# Swapping side chains on a minibinder for ribosomal protein uL13

The target is large ribosomal subunit protein uL13 from the Parcubacteria group.

Target sequence: MKHTIDAKGKVPGRIATQVAVLLMGKNRTDFSRNAIPEVEVEVINVKDLSLDANKLRDKKYARHSLYPGGLTLESMSHVVATKGPKEVLRRAVYGMLPKNKLRPRMMKNLKIHE

Starting binder sequence: DDWEFFDDFDDFEDFERDLQEIMAEILAEVRAEAAENGGEFLEEEIDFYYYIFRQIRQNFLEYEEERRRREQ

Modelled complex:
Amino acid sequence: MKHTIDAKGKVPGRIATQVAVLLMGKNRTDFSRNAIPEVEVEVINVKDLSLDANKLRDKKYARHSLYPGGLTLESMSHVVATKGPKEVLRRAVYGMLPKNKLRPRMMKNLKIHE
Amino acid sequence: DDWEFFDDFDDFEDFERDLQEIMAEILAEVRAEAAENGGEFLEEEIDFYYYIFRQIRQNFLEYEEERRRREQ
């Protein structure tokens, strides 16, 4: 029950969409709505993920904190520099999964290798 | 959380085209596996993937609506 996806030369949004569909699909087959199975989606060669240079400089990820006025902007280049390209992919997948109690558990079935 | 994960797509039509390609690839794998294992529960599994694709599509539409609100 392991799917391996090669990220070399691929854009994050397309890879993330494919990963999200797989995480959701394998979750249903094994769980009957009770538990997440031991399903792995593995992404390899993430260090070679295709990141647009203009987006690295200009793209911002908005984060809302719990504090008033807590909107924080992180550049894509800052995320890559501090956390690696894997975090760009991880965030893309996380946002595509259903916003329910199983989302954090589905993310545990995702393994990202640089 | 506004993790701009849909920002690699120009618009809904660009996203839908990519989503349909992904759907075709996955359903082909599902059918191939079912052929090896006798096809039990194939229709139910296919129906579930269609449900998933509808959920992903809805998430994109919510992203577009949120983006429009921020640009106002």

All structures and effects on binding described here are computed predictions, not laboratory measurements.

## Round 1

Problem: Binder Glu4 lies against target Tyr61 and makes a backbone hydrogen bond with target Lys59. On the binder's second helix, Glu21 has no lasting contact and Glu25 grazes target Gln18. Would Glu4Trp/Glu21Trp/Glu25Asp be expected to raise or lower binding?

Solution: Neither; predicted binding is about the same, so the starting sequence remains the working design. Trp4 spreads across target Pro12, Lys59, Tyr61, Met76, Val88 and Ala92, while the other new residues make no steady contact. The added packing may only offset the lost hydrogen bond.

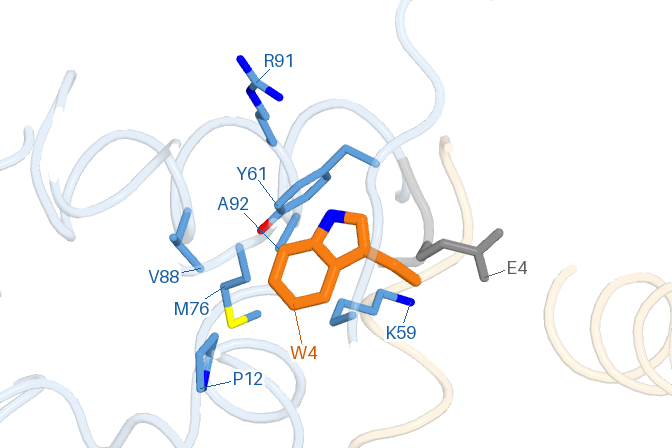
Glu4Trp, with the old side chain in gray, the new in orange, and target residues including Lys59, Tyr61 and Met76 in blue. Dashes in these pictures mark polar contacts in a single prediction; the text follows the consensus of the predictions, so the two can differ.

## Round 2

Problem: Binder Asp8 hydrogen-bonds to the backbone of target Gly13 and forms a salt bridge with target Lys55. Binder Phe48 rests on target Gly25 and Arg28. Does Asp8Gln/Phe48Tyr give a stronger binder, a weaker binder or no change?

Solution: A far weaker binder is predicted, with no reliable placement on the target. Glutamine is longer than aspartate and uncharged, which could undo both polar interactions, though Tyr48 may share the blame.

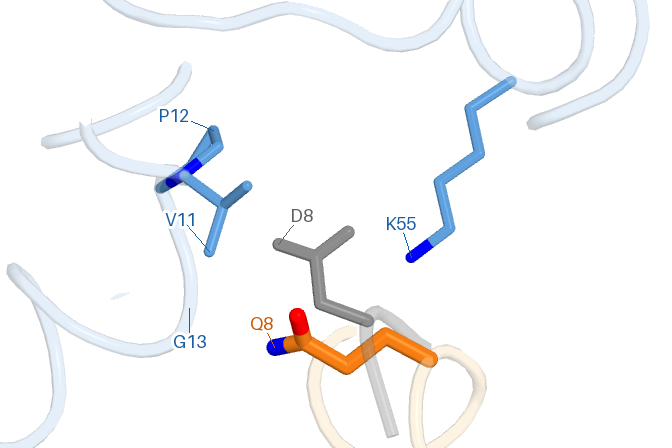
Asp8Gln beside target Val11, Pro12, Gly13 and Lys55.

## Round 3

Problem: Binder Glu4, on the first helix, touches target Lys59 and Tyr61. How does Glu4Ile alter the interaction?

Solution: It leaves the modelled interaction essentially unaltered and is not kept. Ile4 loses the Tyr61 contact but retains the backbone hydrogen bond to Lys59. With tryptophan also tolerated, this side chain seems to matter little.

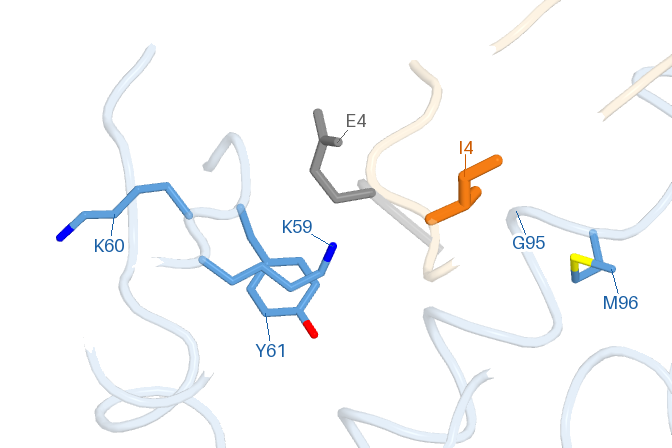
Glu4Ile with target residues including Lys59, Lys60 and Tyr61.

## Round 4

Problem: Binder Asp2 brushes target Ala62, while binder Trp3 and Arg70 have no steady partners on the target. With Asp2Leu/Trp3Tyr/Arg70Tyr, is binding tightened or loosened?

Solution: Loosened, the prediction suggests, and the working design stands. The variant's position on the target becomes uncertain, which the sparse contacts of the old residues do not explain.

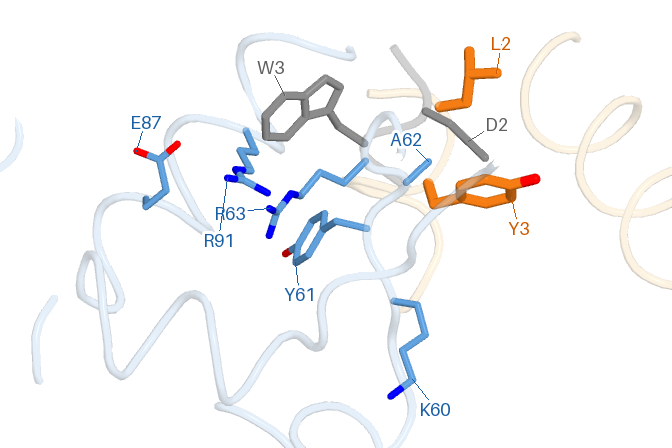
Asp2Leu and Trp3Tyr with target residues including Tyr61, Ala62 and Arg63.

## Round 5

Problem: Binder Phe5 sits against target Ala92, Gly95 and Met96. Binder Asp18, on the second helix, forms a salt bridge with target Arg14. Is Phe5Ala/Asp18Leu an improvement or a regression?

Solution: A large predicted improvement, and this becomes the working design. Ala5 fits against target Gly13 and Met96, while Leu18 gives up the salt bridge and lies on target Arg14 and Thr17. Binder Phe15 also reaches Thr17, and binder Ile22 gains a contact with target Val21 as binder Ile26 and Ile52 lose theirs.

A smaller residue may let the first helix settle, and leucine may suit the nonpolar parts of arginine and threonine. Neither swap can be credited alone.

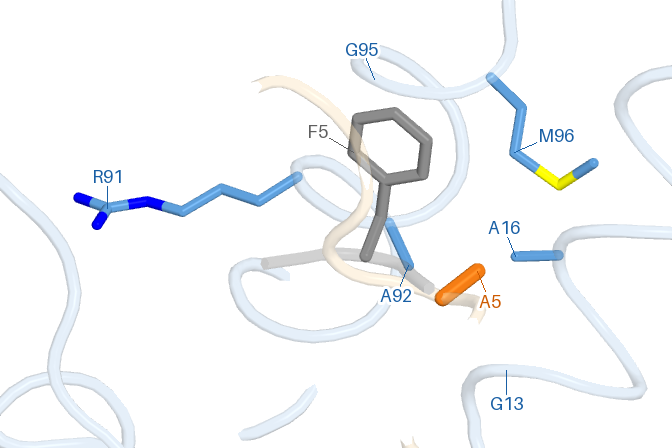
Phe5Ala with target residues including Gly13, Ala92, Gly95 and Met96.

## Round 6

Problem: Binder Asp2 now forms a salt bridge with target Lys99, while binder Leu42 has no regular contact. Should Asp2Phe/Leu42Val raise or lower binding?

Solution: Neither; computed binding hardly moves, and the swaps are dropped. Phe2 only skims target Gly95, Met96 and Lys99, Val42 stays unengaged, and binder Glu29 leaves target Met1. The salt bridge appears dispensable, perhaps because water competes for charges near a chain end.

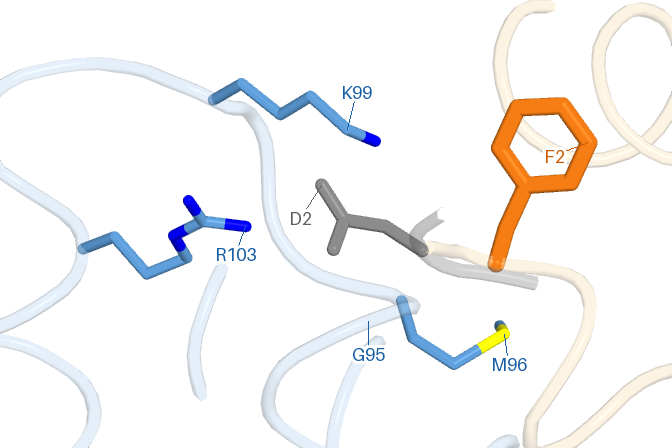
Asp2Phe near target Gly95, Met96, Lys99 and Arg103.

## Round 7

Problem: Binder Phe9, in the loop after the first helix, covers target Gly13 and Arg14. Binder Glu33 just reaches target Met1. Where does Phe9Ile/Glu33Arg belong: stronger binder, weaker binder or no change?

Solution: Weaker binder, by a wide predicted margin, and no dependable bound arrangement emerges. Glycine leaves its backbone exposed to a flat ring, a fit that branched isoleucine may not reproduce. This round cannot separate that effect from the charge reversal at binder position 33.

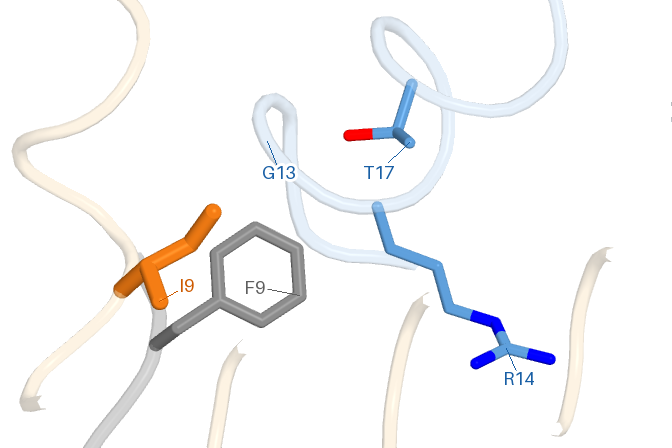
Phe9Ile beside target Gly13, Arg14 and Thr17.

## Round 8

Problem: The working design still has Phe9 over target Gly13 and Arg14. How does Phe9Leu alone alter the interaction?

Solution: The predicted interaction is greatly diminished, and the binder cannot be placed with confidence. Leucine is also hydrophobic, so this single swap suggests that the site needs the size or flat face of the aromatic ring.

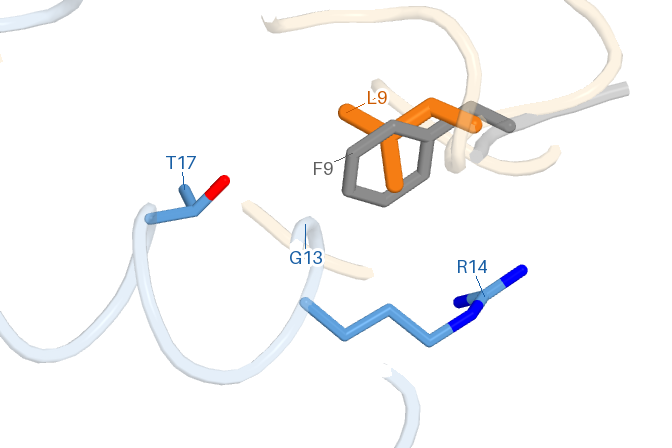
Phe9Leu, with the variant laid onto the earlier design's pose, beside target Gly13, Arg14 and Thr17.

## Round 9

Problem: Binder Asp8 nestles against target Val11 and Gly13, keeping its hydrogen bond and its salt bridge to target Lys55. Binder Glu44 currently has no stable contact. Does Asp8Met/Glu44Tyr tighten or loosen binding?

Solution: It loosens modelled binding sharply, leaving no trustworthy pose. Methionine cannot replace either of aspartate's polar interactions, making position 8 the likelier cause.

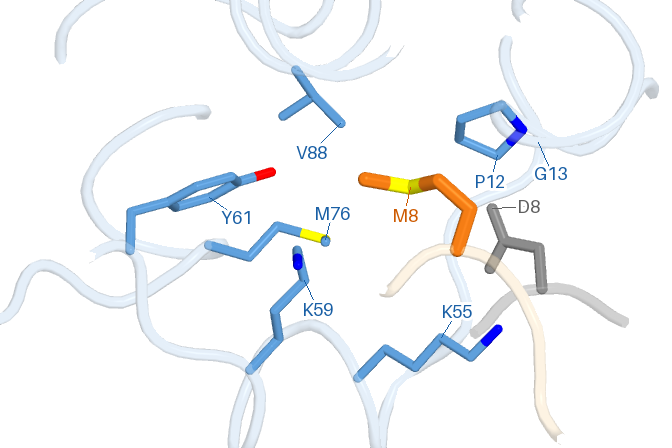
Asp8Met with target residues including Pro12, Gly13, Lys55 and Lys59.

## Round 10

Problem: Binder Asp2 pairs with target Lys99, binder Glu33 grazes target Met1, and binder Phe48, on the third helix, leans on target Gly25. Is Asp2Asn/Glu33Arg/Phe48His an improvement or a regression?

Solution: An improvement in predicted binding, and all three swaps enter the working design. His48 hydrogen-bonds to the backbone of target Met24 and lies against target Gly25 and Arg28, while binder Ile52 regains target Val21. Asn2 only brushes target Gly95. Arg33 contacts target Met1 but sits near the like charge of target Lys26.

Histidine is a plausible contributor because it keeps a flat ring while offering exposed backbone a polar partner, though its effect is not isolated. Arg33's presence here also points to Phe9Ile as the trouble in round 7.

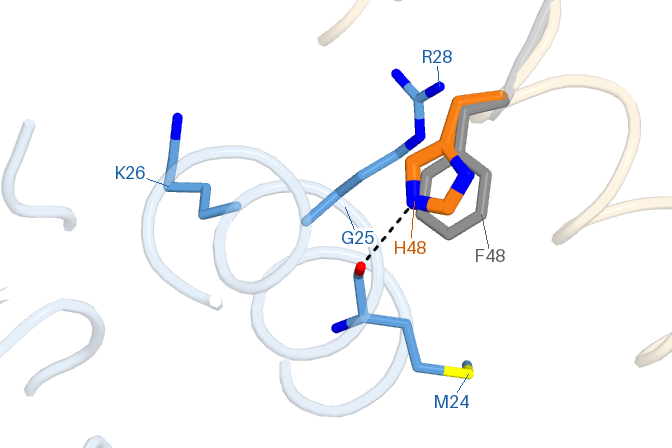
Phe48His beside target Met24, Gly25, Lys26 and Arg28.

## Round 11

Problem: Binder Asp8 holds target Val11, Gly13 and Lys55, and binder Ile56 touches target Met24 and Met96. Would Asp8Leu/Ile56Tyr be expected to raise or lower binding?

Solution: Lower it, according to the prediction. Leu8 meets target Pro12, Gly13 and Lys59 without aspartate's polar bonds. Tyr56 keeps both methionine contacts and adds a hydrogen bond to the Met96 backbone. Salt bridges to the target shift, disappearing at binder Glu4 and Asp7 and appearing at binder Asp10 and Glu21. The gains probably cannot repay the loss of Asp8, although tyrosine's bulk could also hurt.

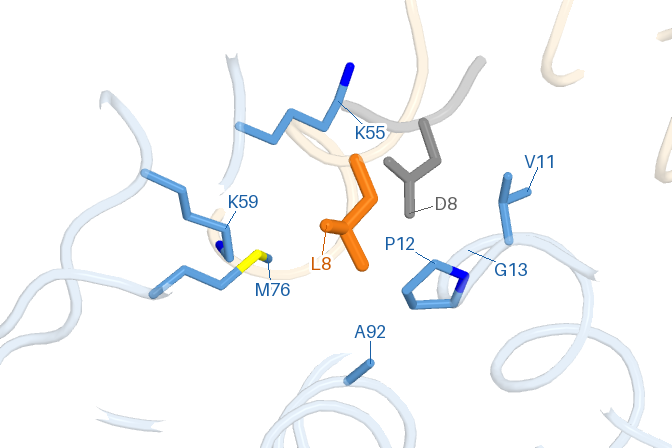
Asp8Leu with target residues including Pro12, Gly13, Lys55 and Lys59.

## Round 12

Problem: Binder Glu43, on the third helix, makes no sustained contact with the target. Does Glu43Leu give a stronger binder, a weaker binder or no change?

Solution: No change is predicted, and Glu43 stays. Leucine finds no partner either, so its extra hydrophobic surface presumably adds nothing to the interface.

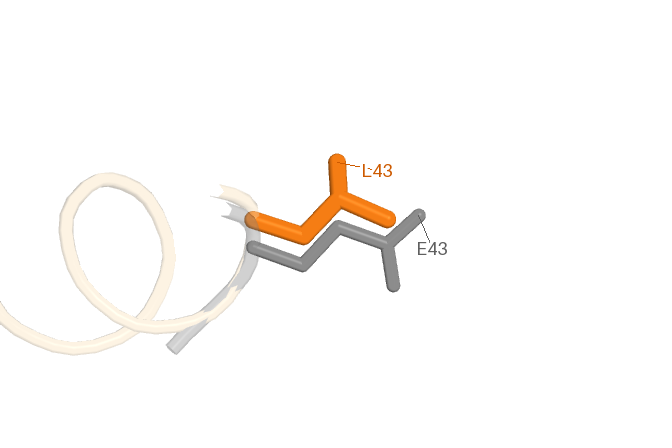
Glu43Leu, with no target residue close enough to draw.

## Round 13

Problem: Binder Phe41 lies in the loop before the third helix, clear of the target. How does Phe41Gly alter the interaction?

Solution: The computed interaction is about the same, and the swap is not adopted. Gly41 makes no contact, and binder Asp1 slips off target Lys99. Unlike Phe9, this ring seems expendable, probably because it covers no target surface.

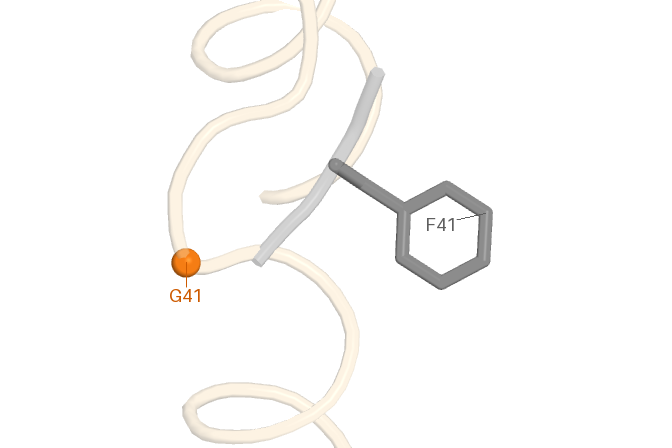
Phe41Gly, with the old binder laid onto the new pose and no target residue near enough to show.

## Round 14

Problem: Binder Asp8 bonds to target Gly13 and Lys55, while binder Leu19 lightly touches target Thr17. With Asp8Met/Leu19Phe, is binding tightened or loosened?

Solution: Greatly loosened in the prediction, with no convincing docked position. Phe19 might crowd the interface, but Met8 has now fared badly with two different companions, which strengthens the case for aspartate.

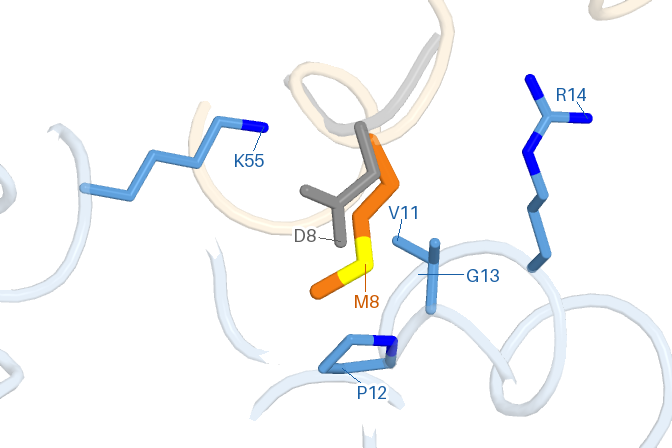
Asp8Met, with the variant laid onto the earlier design's pose, near target residues including Gly13, Arg14 and Lys55.

## Round 15

Problem: Binder Asp1 rests on target Lys99 and forms a salt bridge with target Arg103. Binder Asn2 skims target Gly95. Is Asp1Trp/Asn2Val an improvement or a regression?

Solution: A predicted regression. Trp1 still touches Lys99 and Val2 still skims Gly95, but the salt bridge is gone. This basic patch may prefer at least one acid nearby, and in round 6 Asp1 was still there to supply it.

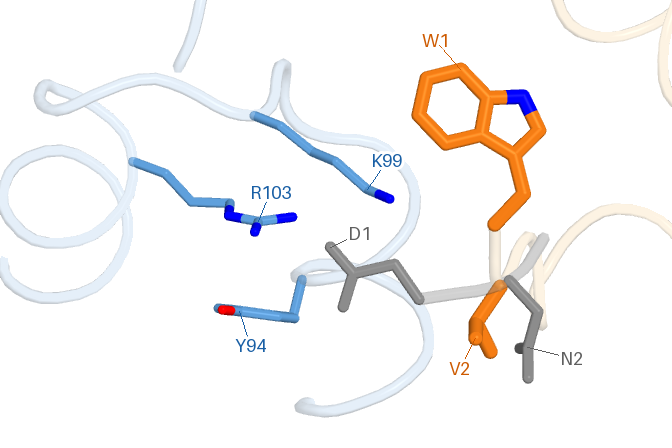
Asp1Trp and Asn2Val near target Tyr94, Lys99 and Arg103.

## Round 16

Problem: Binder Ile56, on the third helix, contacts target Met24 and Met96. Should Ile56Leu raise or lower binding?

Solution: Raise it, the prediction says, and Leu56 joins the working design. It touches only Met24, while binder Ile26 loses target Leu22 and binder Ile52 loses target Val21. These contacts do not explain the gain. Leucine's greater preference for helices is one possible reason.

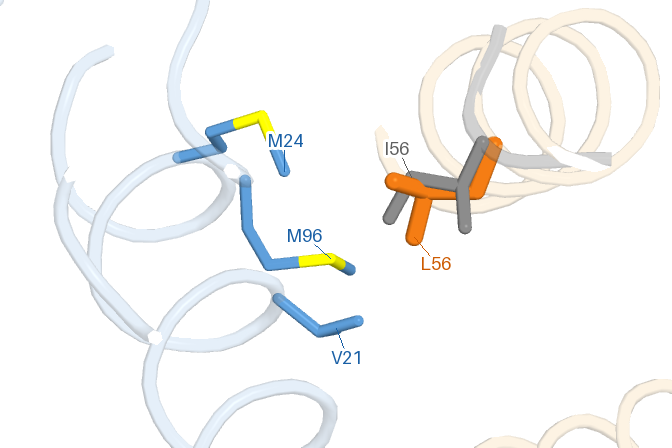
Ile56Leu beside target Val21, Met24 and Met96.

## Round 17

Problem: Binder Ala5 sits against target Met96. Where does Ala5Trp belong: stronger binder, weaker binder or no change?

Solution: Weaker binder, as modelled, so alanine stays. Trp5 reaches target Pro12, Gly13, Lys59, Tyr61, Met76, Val88 and Ala92, but leaves Met96, and binder Glu4 loses Tyr61. Despite touching more residues, the large ring may keep the first helix from seating well.

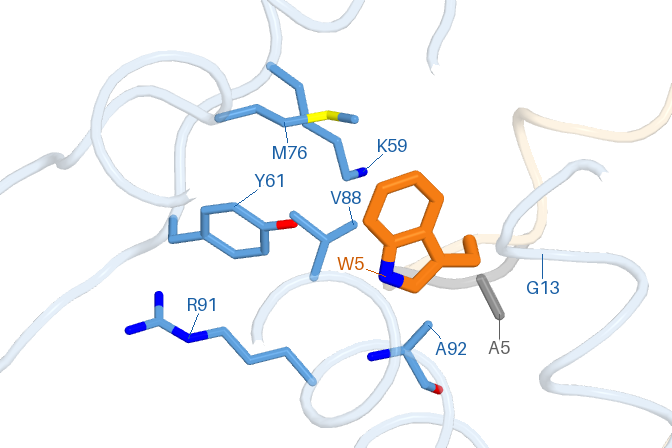
Ala5Trp with target residues including Lys59, Tyr61, Met76 and Val88.

## Round 18

Problem: Binder Phe9 covers target Gly13 and Arg14, and binder Glu45 forms a salt bridge with target Arg28. How does Phe9Asn/Glu45Asp alter the interaction?

Solution: The predicted interaction is severely diminished, and the binder shifts. Asn9 only grazes target Asp52 and Lys55, and Asp45 loses the salt bridge. Binder Asp8 releases target Gly13, and binder Asp7 no longer pairs with Lys55. New bonds from binder Glu25 to target Lys26 and from binder His48 to target Gly25 do not compensate. Given round 8, the missing ring is the likelier cause.

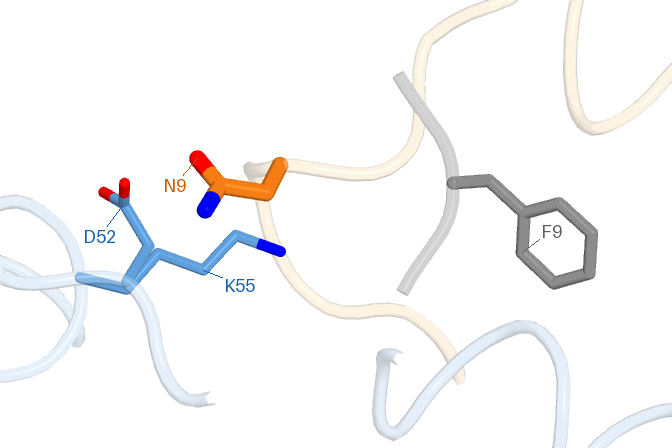
Phe9Asn, with the old binder laid onto the new pose, near target Asp52 and Lys55.

## What this target wants

The best design is the working design from round 16, carrying Asp2Asn/Phe5Ala/Asp18Leu/Glu33Arg/Phe48His/Ile56Leu. It is predicted to bind far better than the start, with a confidently modelled interface.

Final binder sequence: DNWEAFDDFDDFEDFERLLQEIMAEILAEVRARAAENGGEFLEEEIDHYYYIFRQLRQNFLEYEEERRRREQ

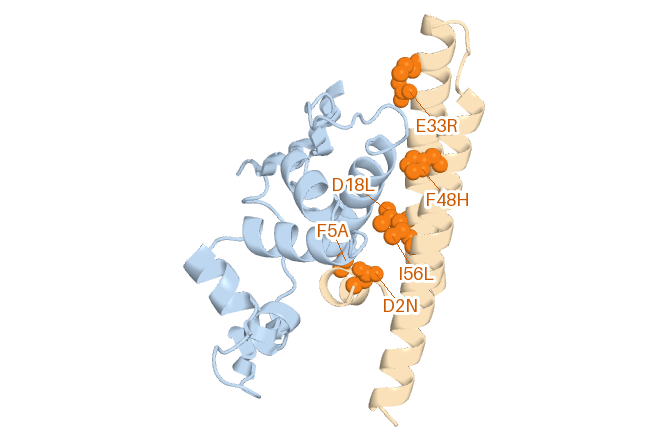
The final complex, with the target in pale blue, the binder in pale orange, and side chains that differ from the start as orange spheres.

Above all, the predictions favor binder Asp8 and Phe9 around target Gly13: a short acid that bonds to the backbone and to target Lys55, beside an aromatic ring lying on target Arg14. The evidence for Phe9 is direct, while that for Asp8 is consistent but comes from paired swaps.

They also favor a hydrophobic face, with binder Phe15, Leu18 and Ile22 around target Thr17, and binder Tyr49, Ile52, Phe53 and Leu56 over target Val21 and Met24. Leucine is preferred to isoleucine at 56. A small residue appears to suit binder position 5 and a hydrogen-bonding ring position 48, though both, like Leu18, arrived with other swaps. Acids at binder positions 1, 4, 7, 14 and 45 meet the target's lysines and arginines, although position 4 tolerates hydrophobic replacements.

The predictions argue against replacing Asp8 or Phe9, putting a large ring at position 5, or making both of the first two residues hydrophobic. They offer no reward for the swaps tried away from the interface, and a longer list of contacts does not by itself mean better predicted binding.